# Substitutions in a minibinder against a GspE N-terminal domain-containing protein

The target was a type II secretion system protein GspE N-terminal domain-containing protein from Chloroflexota.

Target sequence: MTTLTEATVQDVQLELIRRLNYNALDGERVVKDLLAHRELWRAAMIDRFCFSRPGKLPALGLLKLRDLPDNFWNADTLYVLTPNSESAHKLAQLAEEWGGMVLVHKDREDIESALGGYGYDAAIVSVWWD

Starting minibinder: SEPEELMAQLMKAAGNPDDKEKFFELLRKLRESGDEKILRYVVKFLKRFLREMPDADEEVRRAAEEFIREFDQ

A model of the two together, with the target as the first chain:
């Protein structure tokens, strides 16, 4: 049994995902499926897709801040790092059962830019619930 | 697939004023794809874009509204 003090950042991300039920996201199922297929992925994080608004606070993006005391936030986008395109394809097939929009990101320049120059054959799977 | 790649590119292009012409091109290509699942997600994405970017370029906003009008069920 892992305490919060002993948890990795990855463990904490999985717990955040597990608690989500925003936009029909079934966080418990997502985490169960991710843990059942650990060979397909290296890292997973939850975030909220937001548009940049220079000089302004994000419109509606801060509902997650307002609602944290009630154990609720509006994160709606899962990003999963996979070791290669084959694993990404398999993970995407699994994720089709989760009800969100599943995209596989494989463009080398895009991936390297997003990850700060990381990783050979790595791909990212995103799932967005709206 | 190509419709999914177009959707990913649309998400990158939205909200970037330097990519306005790319945004229009992507909407045209998505419209032509005929992929109903992806088109539903494009509508959802554009609705969110219009809610979160009230100050977006008027031509971009109008293109998004037109797309929604065409494909929103």

All structures and binding outcomes here were computed, and none was measured in an experiment.

## Design 1: E4L and A14E

The E4L/A14E mutant showed greatly diminished predicted binding relative to the start. Binder E4, in helix 1, had sat near the like-charged target E96, and loop residue A14 had rested against target F51. The variant could not be placed reliably, so its contacts offered no explanation, though a charge beside an aromatic ring may have been costly.

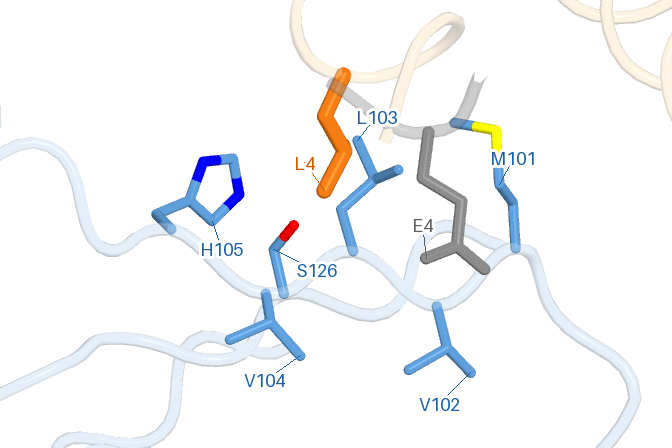
E4L laid onto the earlier pose, with the old side chain gray, the new one orange and target residues, including M101, L103 and H105, blue. Throughout, dashed lines are the polar contacts of just the one model drawn; the text goes by what most predictions agree on, which may be fewer bonds.

## Design 2: E4S and E52D

With E4S and E52D, predicted binding held steady, and the start remained the best design so far. Serine removed the like-charge pairing with target E96. In helix 3, the shorter aspartate kept contact with target F51 but lost the salt bridge to target R48. Either that bridge mattered little or the changes offset each other.

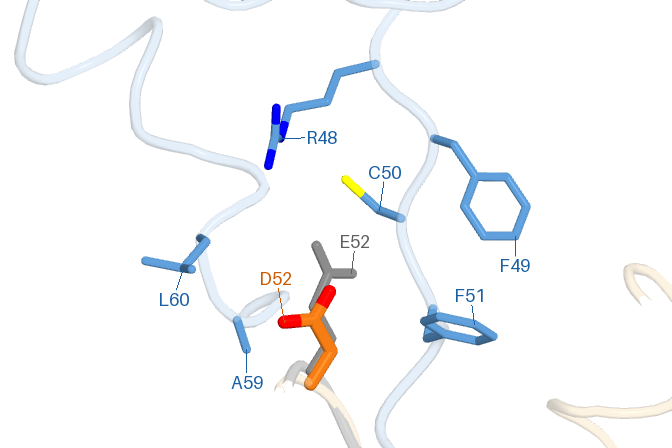
E52D beside target R48, F51 and L60.

## Design 3: M7Y and E52Q

M7Y and E52Q, placed in the best design so far, seemed inconsequential for predicted binding and were not kept. In helix 1, Y7 retained contact with target M101 but not L103. Binder Q52 traded the salt bridge to target R48 for hydrogen bonds to the backbone of target F49 and F51, plus wider packing, which may have compensated.

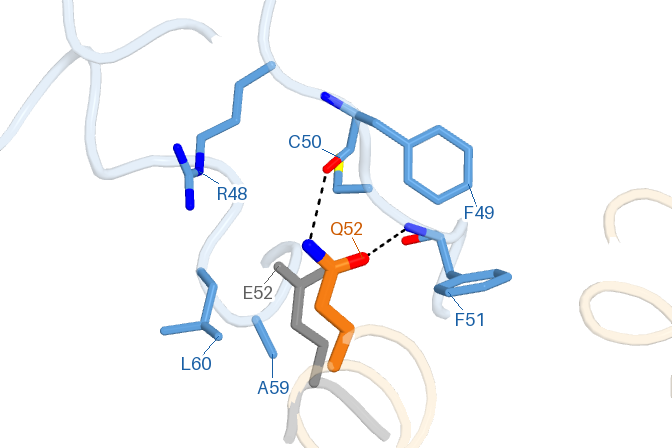
E52Q with target R48, F49, C50 and F51.

## Design 4: K37F and Y41H

The K37F/Y41H pair was worth a look because it impaired modelled binding. In helix 3, K37 had formed a salt bridge with target E96, whereas F37 found no lasting partner. The smaller H41 still met target M101 but lost the tyrosine's packing and backbone hydrogen bond at target G100. Either loss could have been responsible, and both substitutions were dropped.

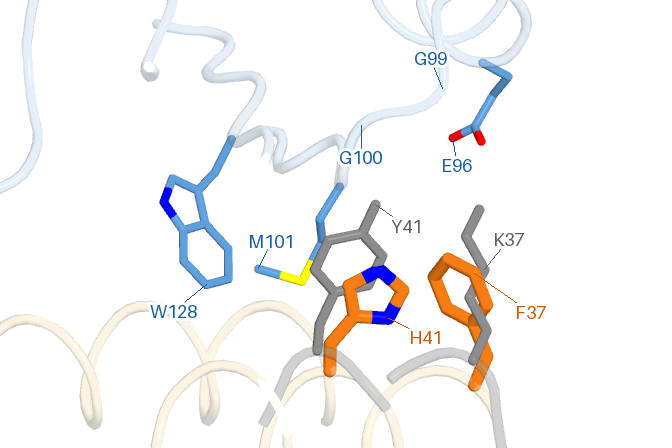
Y41H and K37F near target E96, G100 and M101.

## Design 5: K37F and E52V

The K37F/E52V mutant had diminished predicted binding and was set aside. Binder F37 again gave up the salt bridge to target E96. Binder V52 lay against target F51, A59 and L60 but could not pair with target R48. A second setback with K37F suggested that the lysine was useful, although it was never changed alone.

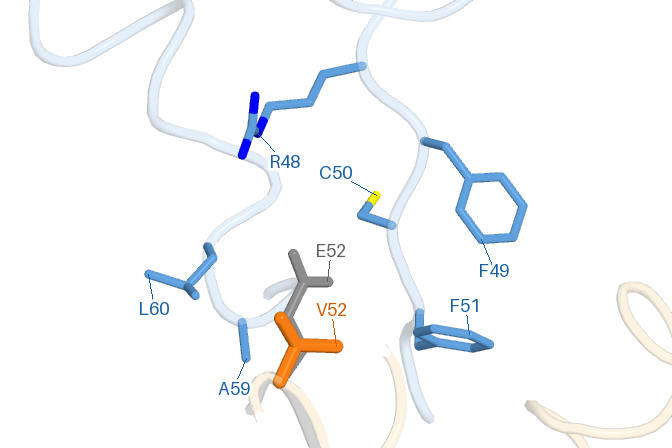
E52V among target R48, F51, A59 and L60.

## Design 6: E4W and R48I

With E4W and R48I, predicted binding weakened sharply, and no dependable arrangement of the complex emerged. Binder R48, in helix 3, had paired with target D76, hydrogen-bonded to the backbone of target F49 and leaned on target F49 and W128. Isoleucine cannot make those polar interactions, a plausible cause, though the bulky tryptophan in helix 1 may have contributed.

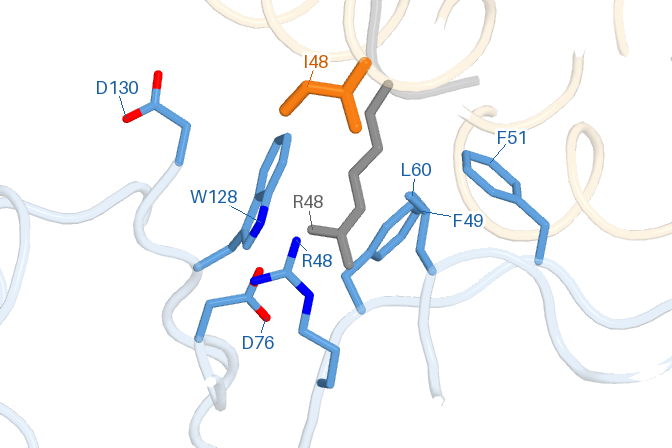
R48I facing target F49, D76 and W128.

## Design 7: R51E and E52N

R51E and E52N, both in helix 3, appeared unfavorable to predicted binding and were not retained. Reversing the charge at binder position 51 removed its salt bridge to target D130, while N52 kept contact with target F51 but lost the bridge to target R48. Since designs 2 and 3 had tolerated the latter loss, the charge reversal was the likelier cause.

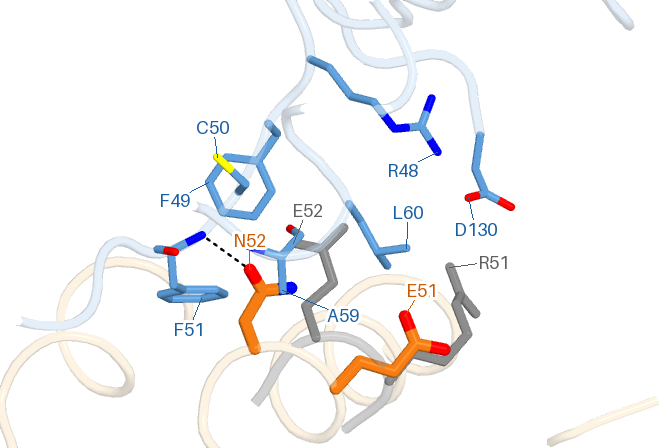
E52N and R51E with target R48, F51 and D130.

## Design 8: A14D and R48E

A14D with R48E merited attention because it impaired computed binding. Binder D14 only grazed target F51 and S52. Binder E48 settled against target F51 and L60, without the arginine's links to target D76 and the F49 backbone. Salt bridges from binder K37 and E52 also vanished as other contacts formed, suggesting that the added acids shifted the interface.

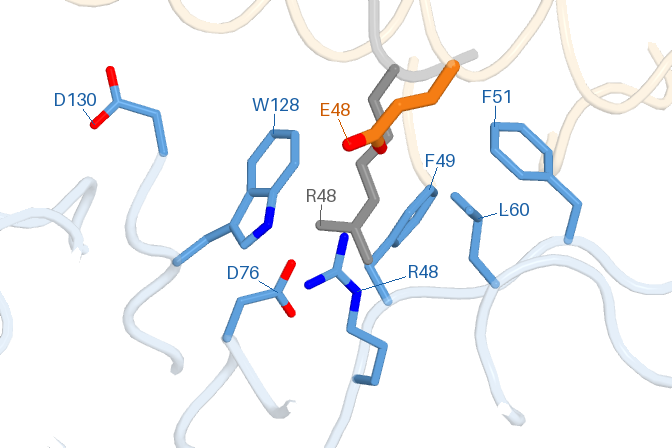
R48E near target F49, F51, L60 and D76.

## Design 9: K44Y and P54D

The K44Y/P54D mutant preserved predicted binding but was not carried forward. In helix 3, K44 had lain against target D130, whereas tyrosine only brushed target W128 and D130. In the following loop, aspartate lost the proline's contact with target R53. The original contacts therefore seemed dispensable.

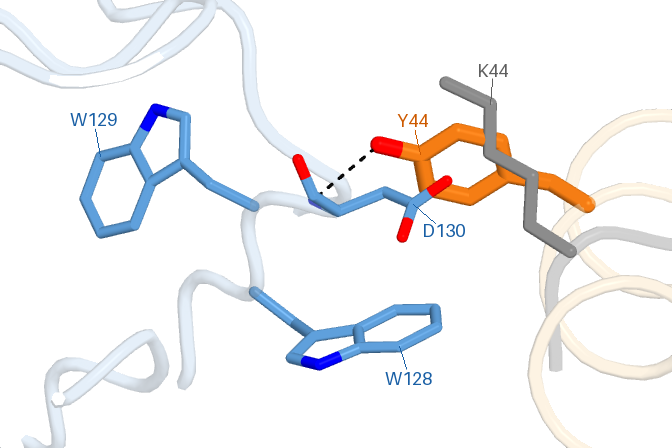
K44Y beside target W128, W129 and D130.

## Design 10: Y41Q and F49H

With Y41Q and F49H, modelled binding weakened greatly, leaving the start as the best design so far. In helix 3, Y41 had covered target G100 and M101, and binder F49 had met target F51. No trustworthy placement was found for the variant, but more polar side chains probably suited these nonpolar surfaces poorly.

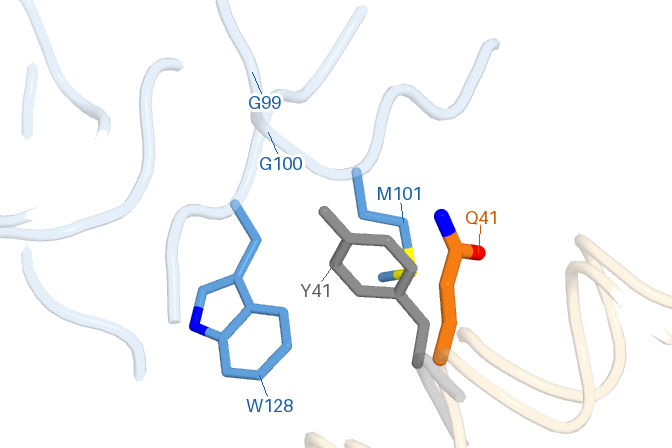
Y41Q with target G100, M101 and W128.

## Design 11: E32A and R48K

E32A and R48K seemed favorable to predicted binding, and this became the best design so far. Binder position 32, in helix 2, had no persistent target contact before or after. Binder K48 kept the arginine's interactions with target D76, F49 and W128 and added contact with target F51, while remaining near the like-charged target R48. The slimmer lysine may have fitted better among these rings, although an indirect effect of E32A could not be excluded.

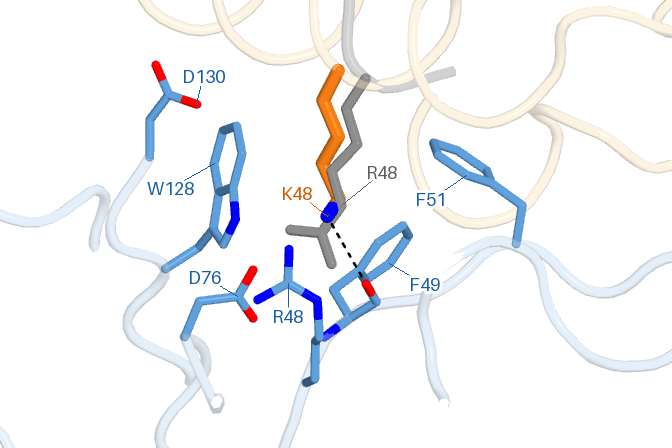
R48K among target F49, F51, D76 and W128.

## Design 12: I38M and Y41W

I38M with Y41W deserved a look because it improved predicted binding further, and both joined E32A and R48K in the best design so far. In helix 3, M38 lightly touched target M101, where isoleucine had made no lasting contact. Binder W41 lost the hydrogen bond to target G100 but stayed against G100 and M101 and reached target W128. The larger ring's coverage probably outweighed the lost bond, though neither substitution was tested alone.

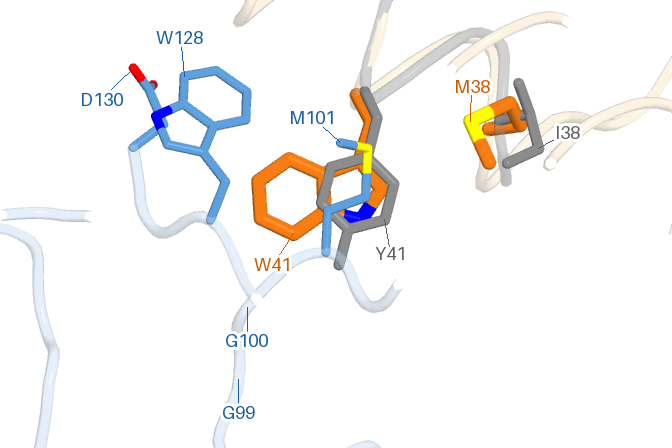
Y41W and I38M beside target G100, M101 and W128.

## Design 13: M11Q and K48R

The M11Q/K48R mutant showed diminished predicted binding relative to design 12. In helix 1, Q11 kept contact with target F49 but not M101, and the restored arginine at binder position 48 lost the lysine's contact with target F51. This fitted a preference for lysine, but placing a polar amide on a hydrophobic patch could also have explained it.

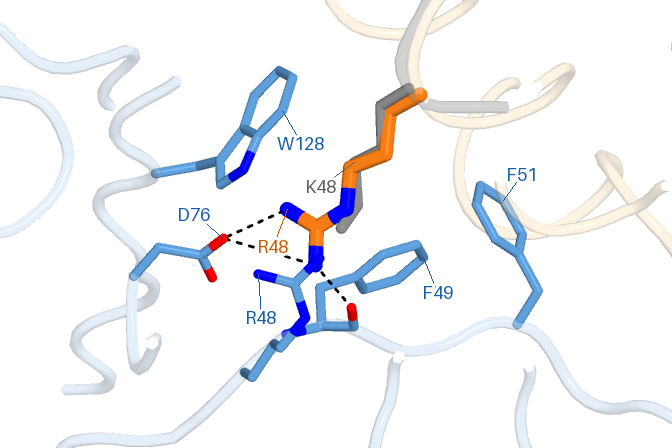
K48R with target F49, F51, D76 and W128.

## Design 14: F45W and F49W

With F45W and F49W in helix 3, predicted binding weakened, and neither was kept. Binder W45 still met target F51 and W128 but lost target F49, while binder W49 stayed on target F51. Elsewhere, binder M11 parted from target M101, and binder A14 from target F51. The bigger rings may have crowded an already well-filled region.

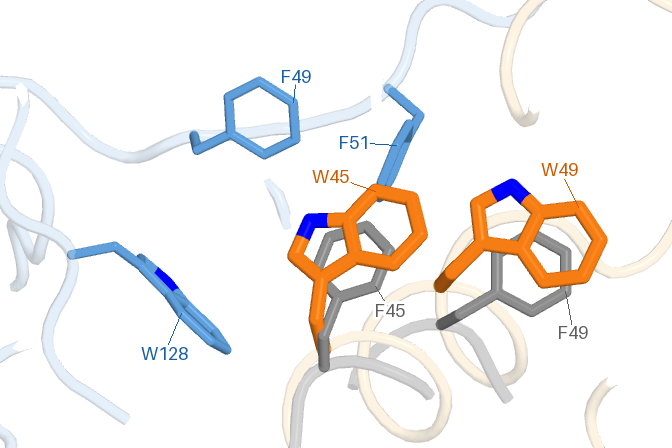
F45W and F49W facing target F49, F51 and W128.

## Design 15: A8I and G15N

A8I and G15N appeared inconsequential for modelled binding, so design 12 stayed in place. Both positions had only skimmed the target. In helix 1, I8 now rested on target L103 and H105, while loop residue N15 met target F51 and hydrogen-bonded to the backbone of target S52. Binder D55 lost a salt bridge to target K56, which may have offset these additions.

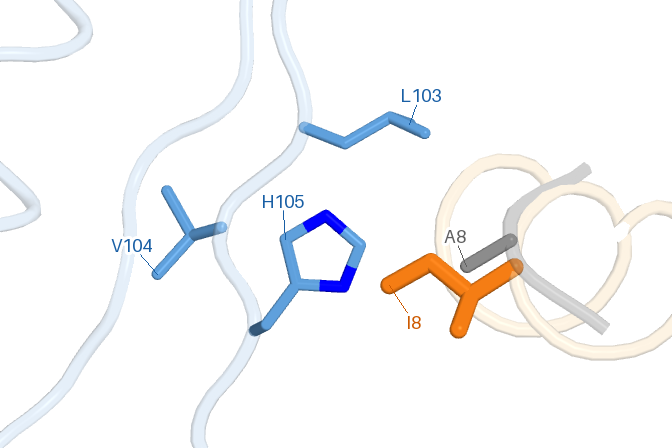
A8I beside target L103, V104 and H105.

## Design 16: A14V and F49W

A14V with F49W was of interest because it impaired predicted binding, and the pair was discarded. Both larger side chains still touched target F51, but binder K48, E52 and D55 lost their salt bridges to target D76, R48 and K56, respectively. As in design 14, which shared F49W, extra bulk around target F51 seemed to disturb neighboring interactions.

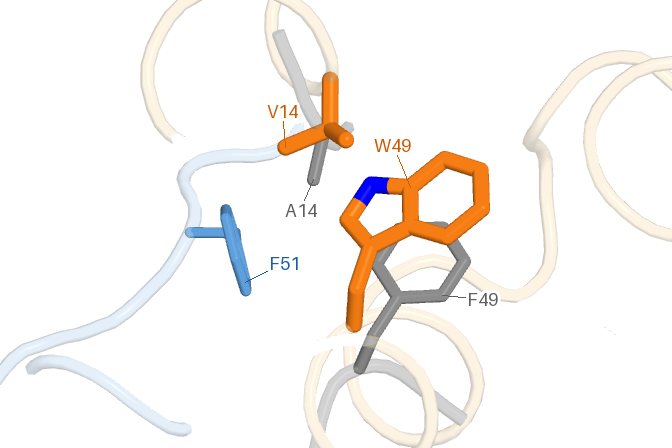
A14V and F49W around target F51.

## Design 17: E5H and E52V

The E5H/E52V mutant had greatly diminished predicted binding compared with design 12. In helix 1, E5 had formed a salt bridge with target K106, whereas histidine merely grazed target L103. Binder V52 made nonpolar contacts with target F51, A59 and L60 but gave up the bridge to target R48. Removing charge pairs from both helices together may have caused the large drop.

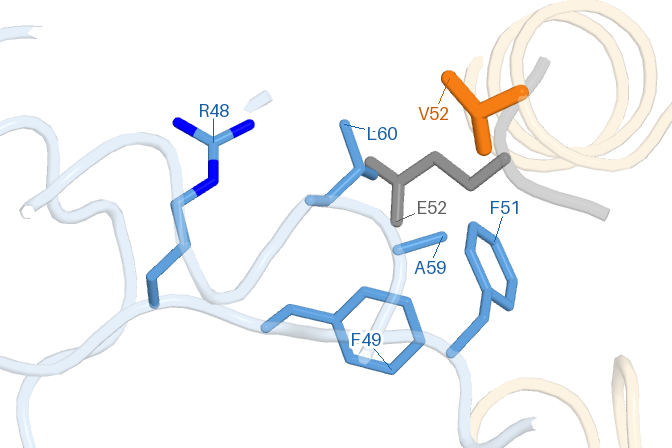
E52V near target R48, F51, A59 and L60.

## The best design overall

Design 12, carrying E32A, I38M, Y41W and R48K, finished best. Its interface was modelled with confidence, and its predicted binding was far better than that of the start.

Final sequence: SEPEELMAQLMKAAGNPDDKEKFFELLRKLRASGDEKMLRWVVKFLKKFLREMPDADEEVRRAAEEFIREFDQ

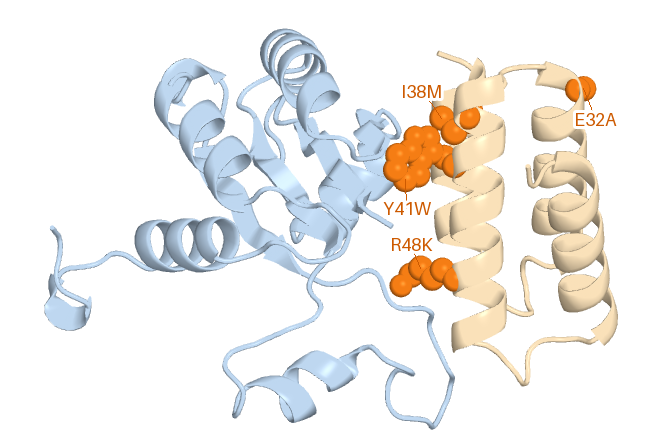
The final complex, with the target pale blue, the binder pale orange and the side chains changed by E32A, I38M, Y41W and R48K as orange spheres.

## What this target wants from a binder

The predictions favored a nonpolar core over target F49, F51, M101 and W128, supplied by binder M7, M11, A14, W41, F45 and F49. A large aromatic suited binder position 41, where the design with tryptophan gained and those with histidine or glutamine lost ground. Around target F51, the favored arrangement kept a small alanine at binder position 14 and phenylalanines at 45 and 49.

At binder position 48, the predictions favored a positive side chain, probably lysine, able to reach target D76 and the backbone of target F49. Around the core, the best design paired binder E5, K12, K37, E52 and D55 with target K106, D110, E96, R48 and K56, respectively. Binder position 52 appeared to tolerate aspartate or glutamine, and positions 8, 15, 44 and 54 also accepted changes.

Because substitutions came in pairs, these preferences were inferences. On that basis, the predictions argued against extra bulk beside target F51, acids at binder position 14, more polar residues at 11, 41 or 49, valine at 52, and removing the charges supplied by binder E5, K37, K48 or R51.